# Nanobody variants against metallothiol transferase

The target was a metallothiol transferase from Alphaproteobacteria; the sequence used may be a single domain of it. The binder was a nanobody, a single antibody domain that reaches its target mainly through three loops, CDR1, CDR2 and CDR3. Residues in both chains are numbered sequentially along the sequences shown.

Target sequence: MAGMAVELVGIDHVAINVSDLQKSAAFYEHVFGFTILHTWTTTWMVGRGNVKLGLFYRPDAKSPPDLETVFVVKHVAFLVDGDKFAAAQDALRLSGIPFDGPEDTGIAYSVFFRDPDNIQIELTTYHAASAPS

Starting nanobody: QVQLVETGGGLVQAGGSLRLSCAASGNTSGIGVTGWYRQAPGKQRELVAAIFSRGFKHYADSVQGRFTISRDNAKNAVYLQMNSLTPEDTAVYFCNAVTFTSGRGYTIEDYWGQGTQVTVSS

In silico complex, binder last:
Amino acid sequence: MAGMAVELVGIDHVAINVSDLQKSAAFYEHVFGFTILHTWTTTWMVGRGNVKLGLFYRPDAKSPPDLETVFVVKHVAFLVDGDKFAAAQDALRLSGIPFDGPEDTGIAYSVFFRDPDNIQIELTTYHAASAPS
Amino acid sequence: QVQLVETGGGLVQAGGSLRLSCAASGNTSGIGVTGWYRQAPGKQRELVAAIFSRGFKHYADSVQGRFTISRDNAKNAVYLQMNSLTPEDTAVYFCNAVTFTSGRGYTIEDYWGQGTQVTVSS
């Protein structure tokens, strides 16, 4: 049998817990232009093109007390074209969204910020022309 | 702050139409998403339709083709035109608006109206 591993096409979506579906949908629309792709009773799929998040409504969820001592997904990273990376930072500044970076992560350049439930979002680029100025 | 007031509910016979209005006051330039929700007795509140700041519209499957959401920015109002109503559309309809305020850090707040009753008789 050719191949012993599962062949993947890509990541279809990432699922995250949110305290408020509307607030999170508005945030990702404001930052990324995401819109609602589908709704279930307590879960919305939001996205643009093939980039999708599943928003799971958990109004009683609490932030973990120390992310460095729990086994959770650390952040969601989105790829940004190198020639768009400076514009992405400008968009965050104009929106008033605080972010860390840009920084050289060893293999890429990244900025980091938080969504309404303090989930860490990373924007990553591998293009040398987008190196920090 | 945003305050929302729903109007246009009432009693209507099956097959009829109603137009709900959600009038917003306060800082309406920061509204990113406005939506209509409904809650029938004994059921959870559900999204009916939403209009995003960039103009994209979303409809629940159960109302697609019968309901139309629209926005009039000059009047700070969002409307839900409801056609071909059935008794299953009977519910309290709520308007929700989410604001994104930027410039010195960001704040995301949502606001709800008090709701308006829609009753569709068979």

Every structure and every outcome below came from computation; nothing was measured in the laboratory.

The starting design sat across a helix of the target (Gln22 to His30), the neighboring strands (Thr35 to Thr39, and Trp44) and a loop around Gly96. From CDR1, the binder's Val33 lay against the target's Ala26. From CDR2, Phe52 covered Glu29, Thr35 and Ile36, while Arg54 formed a salt bridge with Glu29. From CDR3, Phe100, Tyr106 and Ile108 covered a largely nonpolar area around the target's Phe27 and Ile97. Framework residues Tyr37 and Leu47 reached Gln22 and Trp44. Each variant was built on the best design so far, the incumbent.

1. The binder was altered by F100S, in CDR3. Its predicted grip on the target was thereby loosened, by a large margin. Phe100 had rested on the target's Phe27, His30, Ser95 and Ile97. Ser100 could not be placed with confidence, so its new contacts are unknown. Serine is small and polar, and probably could not replace the nonpolar cover of the phenyl ring. The starting design remained the incumbent.

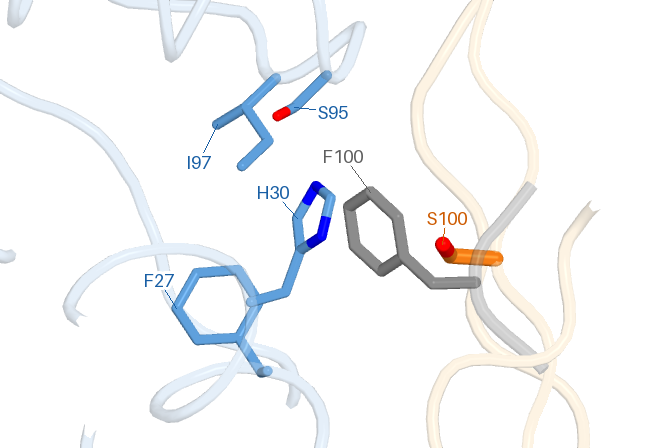
Close-up of F100S, with the old side chain in gray, the new one in orange, and the target's Phe27, His30, Ser95 and Ile97 in blue. These views use one predicted model apiece and draw its polar contacts as dashes; some don't hold up in repeat predictions, and the text doesn't count them.

2. What F56W, F100L, G103S and Y106N produced together, where the target was concerned, was far weaker predicted binding. Phe56 had lain against the target's Thr35, and Phe100 had covered the same four residues as before. Tyr106 had touched Phe27, Gly96, Ile97 and Pro98, with hydrogen bonds to Gly96 and to the backbone of Arg114. Gly103 had made no steady contact. None of the new residues had a reliable predicted position. The changes came together, so the drop cannot be assigned to any one of them, though Y106N did put a smaller, more polar side chain opposite a nonpolar area. The starting design stayed in place.

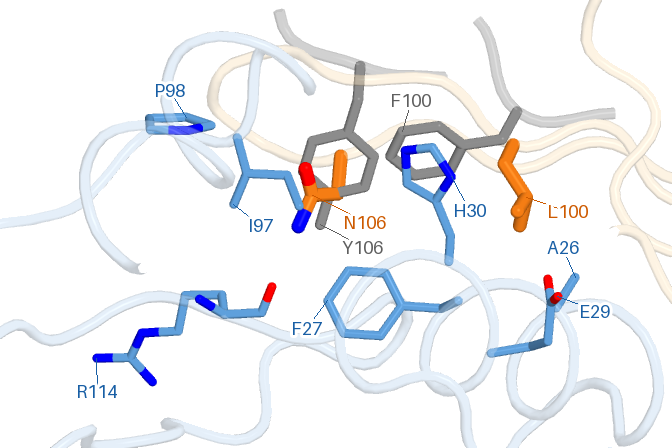
Close-up of F100L and Y106N, with the variant laid onto the earlier design's pose and the target's Ala26, Phe27, Glu29, His30, Ile97, Pro98 and Arg114 drawn.

3. The next binder carried G32S, in CDR1, and was predicted to be a far stronger hit than the incumbent. Gly32 had made no steady contact; Ser32 hydrogen-bonded to the target's Glu29. A small polar side chain plausibly suits that charged residue. The gain was not free, however: Ser53 and the backbone of Arg54 each lost a hydrogen bond to Glu29, and Tyr106 drew away from Pro98, while His58 gained contact with His38. The contacts therefore do not fully explain so large a predicted improvement. This variant became the incumbent.

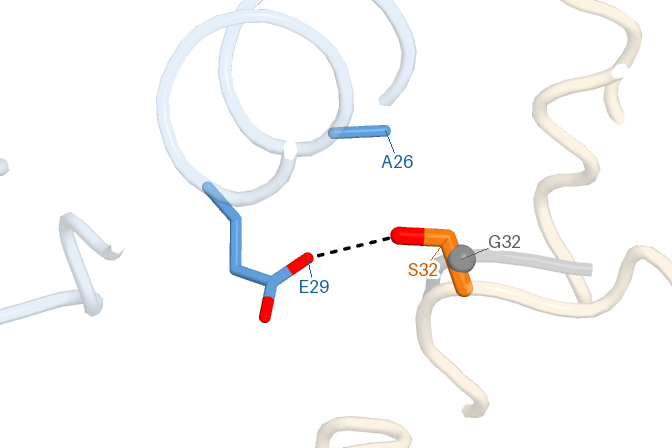
Close-up of G32S beside the target's Ala26 and Glu29.

4. Under R54N, in CDR2, the predicted affinity of this binder moved sharply downward. The side chain of Arg54 had paired with the target's Glu29 through a salt bridge and had also hydrogen-bonded to that residue's backbone. Asn54 hydrogen-bonded instead to the backbone of Ile36. Asparagine is neutral, so the loss of charge pairing with Glu29 is the likeliest reason for the drop. Ser53 regained its hydrogen bond to Glu29 and Val98 touched Lys23, but His58 lost His38. The design with Ser32 was kept.

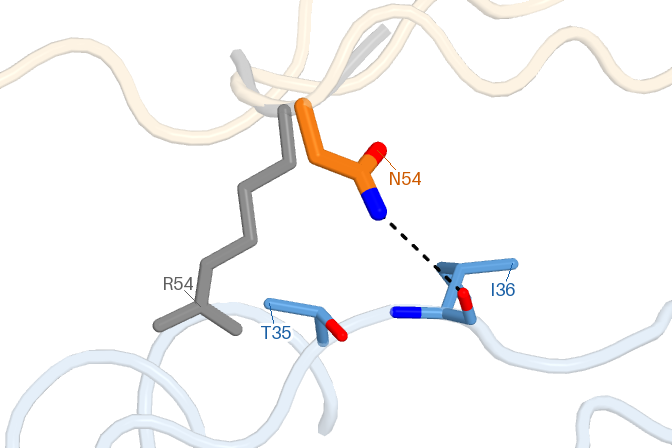
Close-up of R54N, with the old binder laid onto the new pose and the target's Thr35 and Ile36 drawn.

5. The binder was altered by F52L, R54G, Y106F and I108Y. Its predicted grip on the target was thereby greatly loosened. In the incumbent, Phe52 had covered Glu29, Thr35 and Ile36, and Arg54 had paired with Glu29. Tyr106 had lain against Phe27 and Ile97, and Ile108 against Lys23 and Phe27. None of the four replacements could be placed confidently. R54G certainly removed the positive charge facing Glu29, which may have contributed, but this variant cannot separate the four effects. The incumbent was unchanged.

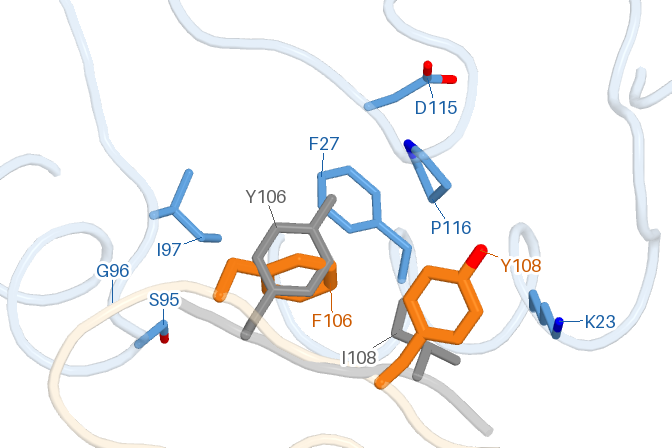
Close-up of Y106F and I108Y near the target's Lys23, Phe27, Ser95, Gly96, Ile97, Asp115 and Pro116.

6. What F100H produced, where the target was concerned, was far weaker predicted binding. Phe100 had touched Phe27, His30 and Ser95; His100 kept only His30. Histidine has a ring but is more polar than phenylalanine, which probably made it a poorer partner for the target's Phe27. Elsewhere, Ser32 lost its hydrogen bond to Glu29, Tyr37 lost one to Gln22, and His58 left His38. Arg54 gained a hydrogen bond to the backbone of His30, and Ile108 reached Pro116. Phe100 was retained.

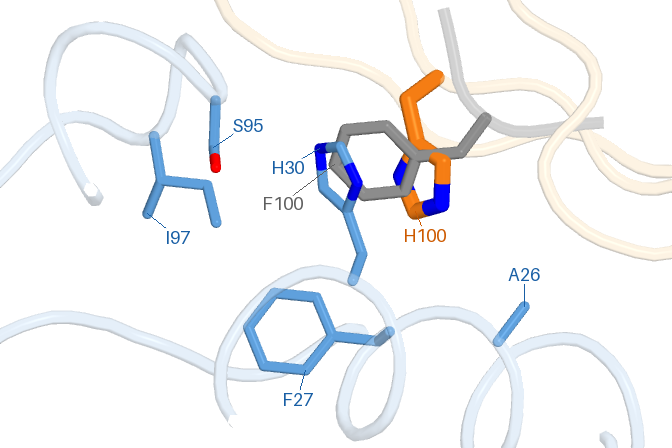
Close-up of F100H with the target's Ala26, Phe27, His30, Ser95 and Ile97.

7. The next binder carried G35Y, at the end of CDR1, and was predicted to be a stronger hit than the incumbent. Gly35 had made no steady contact. Tyr35 lay against the target's Gln22 and Trp44, and its side chain hydrogen-bonded to the backbone of Gln22. A large aromatic side chain with a hydroxyl plausibly suits a site offering both an aromatic residue and a polar backbone. Arg54 also gained contacts with His30, and Val98 with Lys23. In exchange, Ser32 lost its bond to Glu29, Tyr37 left Trp44, and His58 left His38. The variant was carried forward.

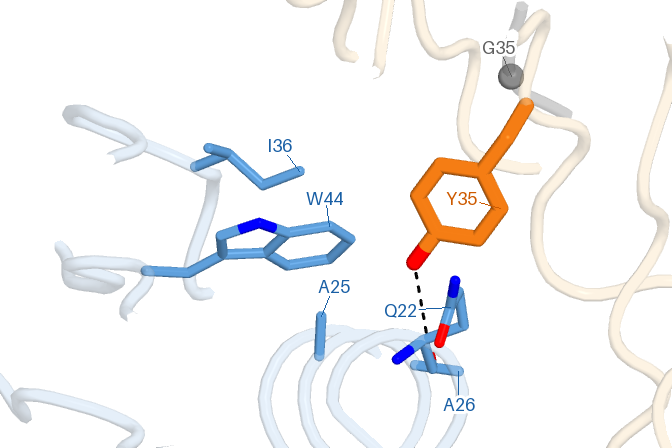
Close-up of G35Y with the target's Gln22, Ala25, Ala26, Ile36 and Trp44.

8. Under S102T, in CDR3, the predicted affinity of this binder hardly moved. Ser102 had touched the target's Ser95; Thr102 touched Ser95 and Gly96. Asp110 also formed a salt bridge with Lys23. Serine and threonine are both small and carry a hydroxyl, so the change was chemically mild, which fits the flat result. The incumbent kept Ser102.

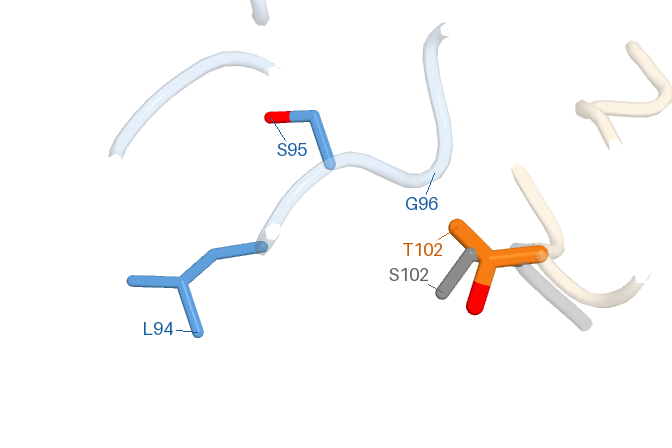
Close-up of S102T beside the target's Leu94, Ser95 and Gly96.

9. The binder was altered by F52L, this time alone. Its predicted grip on the target was thereby loosened. Phe52 had lain against Glu29 and Ile36; Leu52 kept Glu29 but exchanged Ile36 for Thr35. His58 gained packing and a hydrogen bond at Thr39, while Arg54 lost its packing against His30 and Val98 its contact with Lys23. Leucine is nonpolar too, but smaller and without an aromatic ring, so it probably covered this area less well. Phe52 stayed.

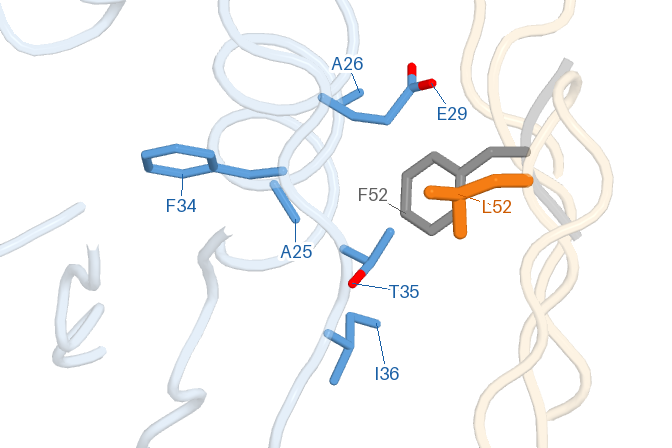
Close-up of F52L with the target's Ala25, Ala26, Glu29, Phe34, Thr35 and Ile36.

10. What Y35D produced, where the target was concerned, was weaker predicted binding. Tyr35 had covered Gln22 and Trp44 and hydrogen-bonded to the backbone of Gln22. Asp35 made only a marginal contact with Gln22. The short, charged side chain probably could not replace an aromatic ring beside Trp44. Ser32 regained its hydrogen bond to Glu29, but Val33 lost Ala26, Arg54 lost its packing on His30, and Val98 lost Lys23. The incumbent kept Tyr35.

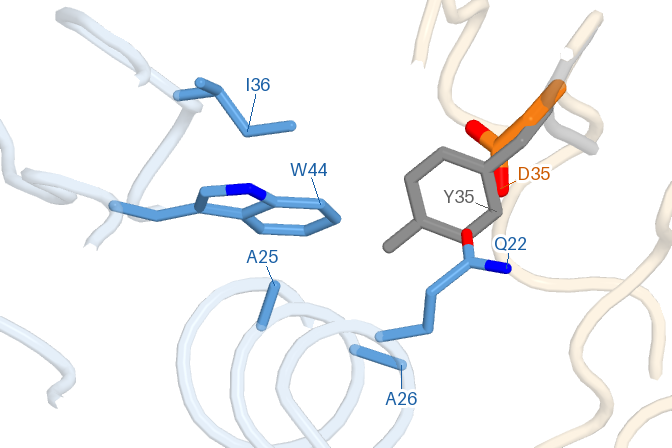
Close-up of Y35D with the target's Gln22, Ala25, Ala26, Ile36 and Trp44.

11. The next binder carried H58M, in CDR2, and was predicted to be a hit comparable to the incumbent. His58 had lain against the target's Ile36; Met58 kept that contact and added Thr39. Tyr106 gained a hydrogen bond to the backbone of Asp115, whereas Arg54 lost packing on His30 and Phe100 lost Ser95. Methionine's flexible, nonpolar side chain is a reasonable partner for Ile36, and the mixed gains and losses fit the level outcome. His58 was kept.

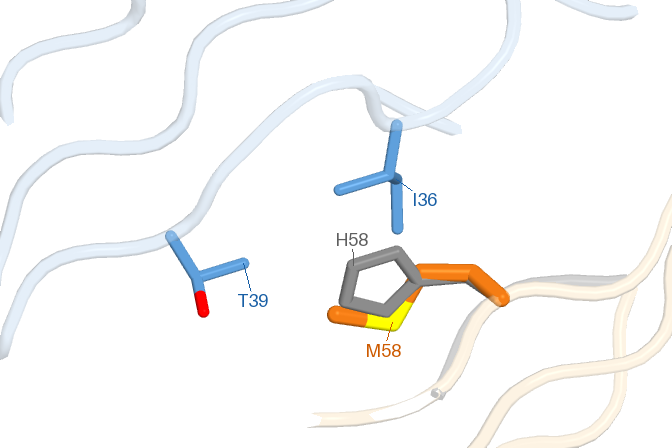
Close-up of H58M beside the target's Ile36 and Thr39.

12. Under G105A, in CDR3, the predicted affinity of this binder stayed about where it was. Both Gly105 and Ala105 only grazed the target's Gly96. Tyr106 gained contact with Gly96, and Arg54 lost packing on His30. One added methyl group at the edge of the interface was a small change, and probably had little to act on. The incumbent was not replaced.

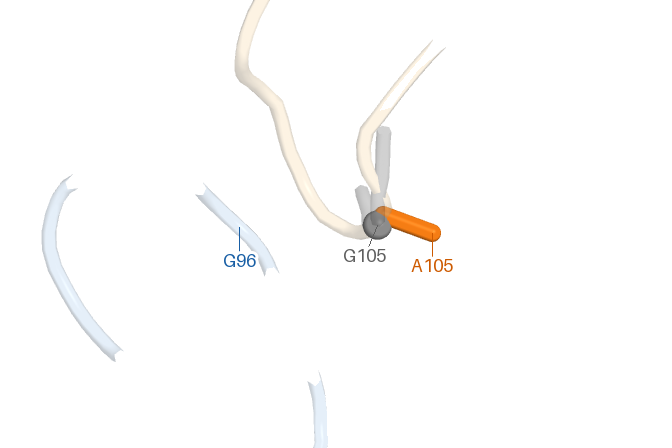
Close-up of G105A beside the target's Gly96.

13. The binder was altered by S32G, S53R, F56Q and Y106L. Its predicted grip on the target was thereby tightened. Ser32 had only brushed Ala26, Glu29 and His30, and Gly32 still brushed Glu29. Neither Ser53 nor Arg53 made a steady contact. Gln56 kept Phe56's place against Thr35. Leu106 kept Tyr106's contacts with Phe27 and Ile97, and its backbone hydrogen-bonded to the backbone of Gly96. Arg54 now packed against Glu29 rather than His30, Phe100 exchanged Ser95 for Ala26, and Asp110 formed a salt bridge with Lys23. Leucine's nonpolar side chain suits Phe27 and Ile97, but no single change can be credited. This variant became the incumbent.

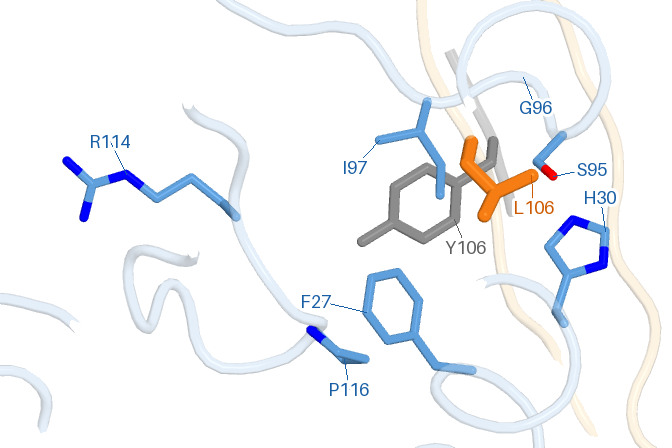
Close-up of Y106L with the target's Phe27, His30, Ser95, Gly96, Ile97, Arg114 and Pro116.

14. What V98I produced, where the target was concerned, was essentially unaltered predicted binding. Val98, in CDR3, had lain against Gln22, Lys23 and Ala26, and Ile98 touched the same three residues. Leu106 added a contact with Gly96. Both side chains are branched and nonpolar, differing slightly in size, which probably explains why the exchange mattered little. Val98 was retained.

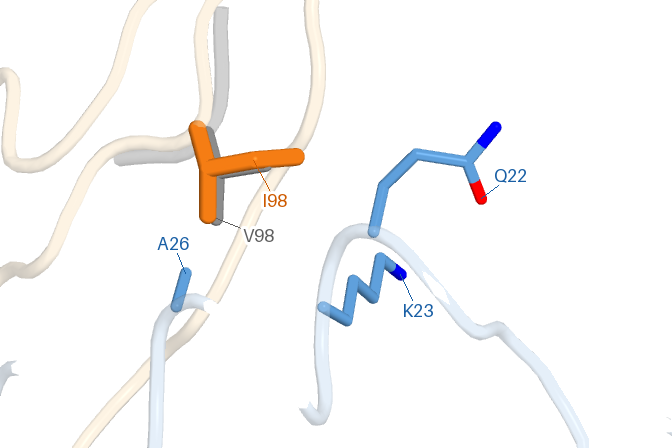
Close-up of V98I with the target's Gln22, Lys23 and Ala26.

15. The next binder carried Y35G and was predicted to be a weaker hit than the incumbent. Tyr35's contacts with Gln22 and Trp44 disappeared, leaving Gly35 barely in reach of Gln22. Arg54 also lost its salt bridge with Glu29 and its hydrogen bonds to the backbones of Glu29 and His30. Val33 gained Gln22, and Phe52 gained Ala25 and Ala26. Glycine has no side chain with which to cover Trp44, a likely part of the loss. Tyr35 stayed.

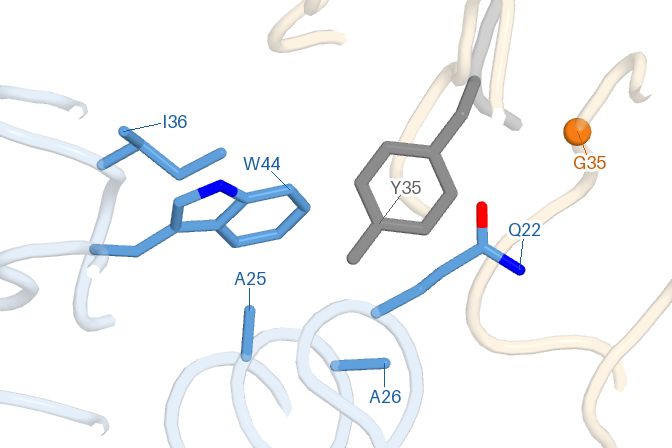
Close-up of Y35G with the target's Gln22, Ala25, Ala26, Ile36 and Trp44.

16. Under S102A, the predicted affinity of this binder was about level. Ser102 had lightly touched Ser95 and Gly96; Ala102 lightly touched Gly96 alone. The lost hydroxyl had made no recorded hydrogen bond to the target, so its removal probably cost little. The incumbent was kept.

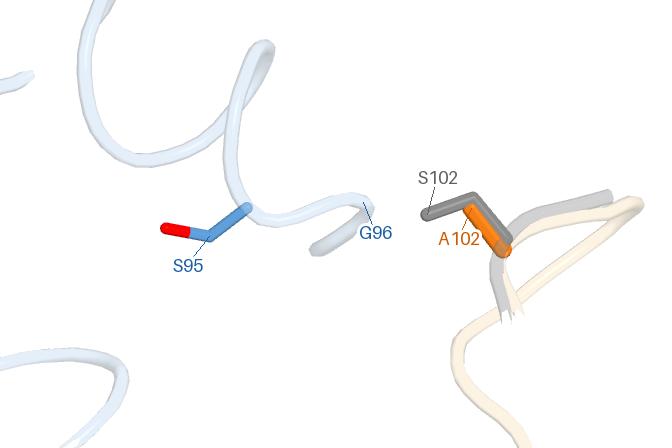
Close-up of S102A beside the target's Ser95 and Gly96.

17. The binder was altered by V33L, in CDR1. Its predicted grip on the target was thereby loosened, by a wide margin. Leu33 still lay against Ala26, as Val33 had. Around it, Arg54 lost packing on Glu29 and its hydrogen bond to the backbone of His30, and Val98 lost Lys23. Phe52 gained Thr35, and Arg53 gained packing and a hydrogen bond at His30. Leucine's extra bulk may have disturbed its neighbors, but the contacts do not account for so large a drop. Val33 was kept.

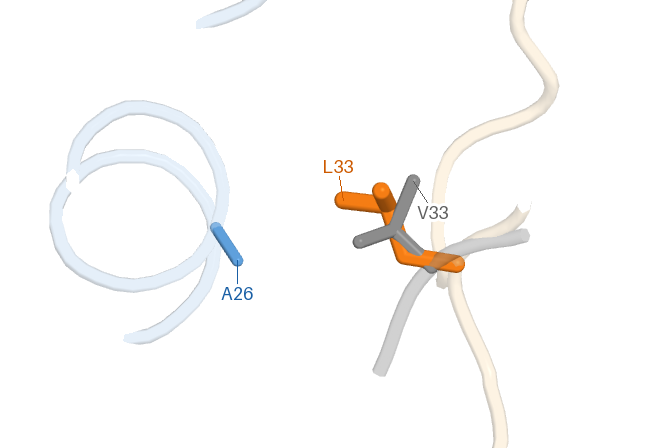
Close-up of V33L beside the target's Ala26.

18. What F100H produced in this newer background, where the target was concerned, was far weaker predicted binding. Phe100 had covered Ala26, Phe27 and His30. His100 kept Ala26 and His30 and hydrogen-bonded to the backbone of Ala26, but lost Phe27. Leu106 gained contact with His30. The added hydrogen bond apparently did not make up for the lost nonpolar contact with Phe27. The incumbent stood.

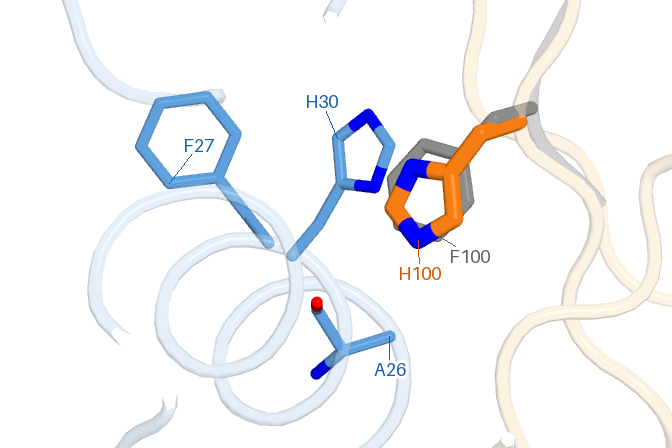
Close-up of F100H with the target's Ala26, Phe27 and His30.

The overall best was therefore the variant that brought in S32G, S53R, F56Q and Y106L on top of Tyr35. Because position 32 had returned to glycine, it differed from the starting design by G35Y, S53R, F56Q and Y106L. It was predicted to bind far better than the start.

Final design: QVQLVETGGGLVQAGGSLRLSCAASGNTSGIGVTYWYRQAPGKQRELVAAIFRRGQKHYADSVQGRFTISRDNAKNAVYLQMNSLTPEDTAVYFCNAVTFTSGRGLTIEDYWGQGTQVTVSS

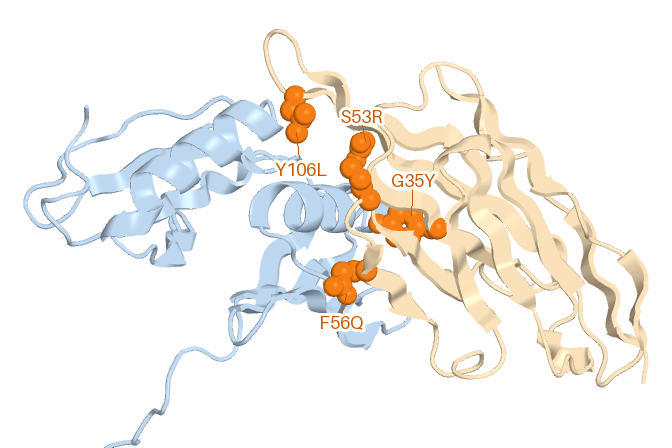
The whole final complex, with the target in pale blue, the binder in pale orange, and the side chains that differ from the start as orange spheres.

## What this target wants from a binder

The predictions favored a large, nonpolar aromatic side chain at binder position 100, over the target's Phe27 and His30. Serine and histidine each did far worse there, and leucine appeared in a combination that failed. At position 35, tyrosine was favored beside Gln22 and Trp44; glycine and aspartate were both weaker. Position 52 favored phenylalanine over leucine near Glu29 and Ile36.

Position 54 called for a positive charge facing Glu29: asparagine alone was far worse, and glycine belonged to a losing combination. Position 33 favored valine, and even the modest step to leucine was costly for reasons the contacts leave unclear.

Other positions were more tolerant. Valine and isoleucine served about equally at 98, histidine and methionine at 58, glycine and alanine at 105, and serine, threonine and alanine at 102.

Some lessons remain open. Leucine at 106 suited the nonpolar surface of Phe27 and Ile97, but it was tested only alongside other changes, as were Arg53 and Gln56. Ser32 helped greatly when introduced alone, yet the later return to glycine was part of a better combination, so neither residue is a firm rule. Ile108, over Lys23 and Phe27, and Asp110, paired with Lys23 but close to the like-charged Asp20, were never tested alone.

For a new binder, the predictions favor keeping the aromatic cover at 100, 52 and 35 and the arginine at 54, and exploring the tolerant edge positions first. They advise against polar replacements at 100, loss of the ring at 35, loss of the charge at 54, and added bulk at 33.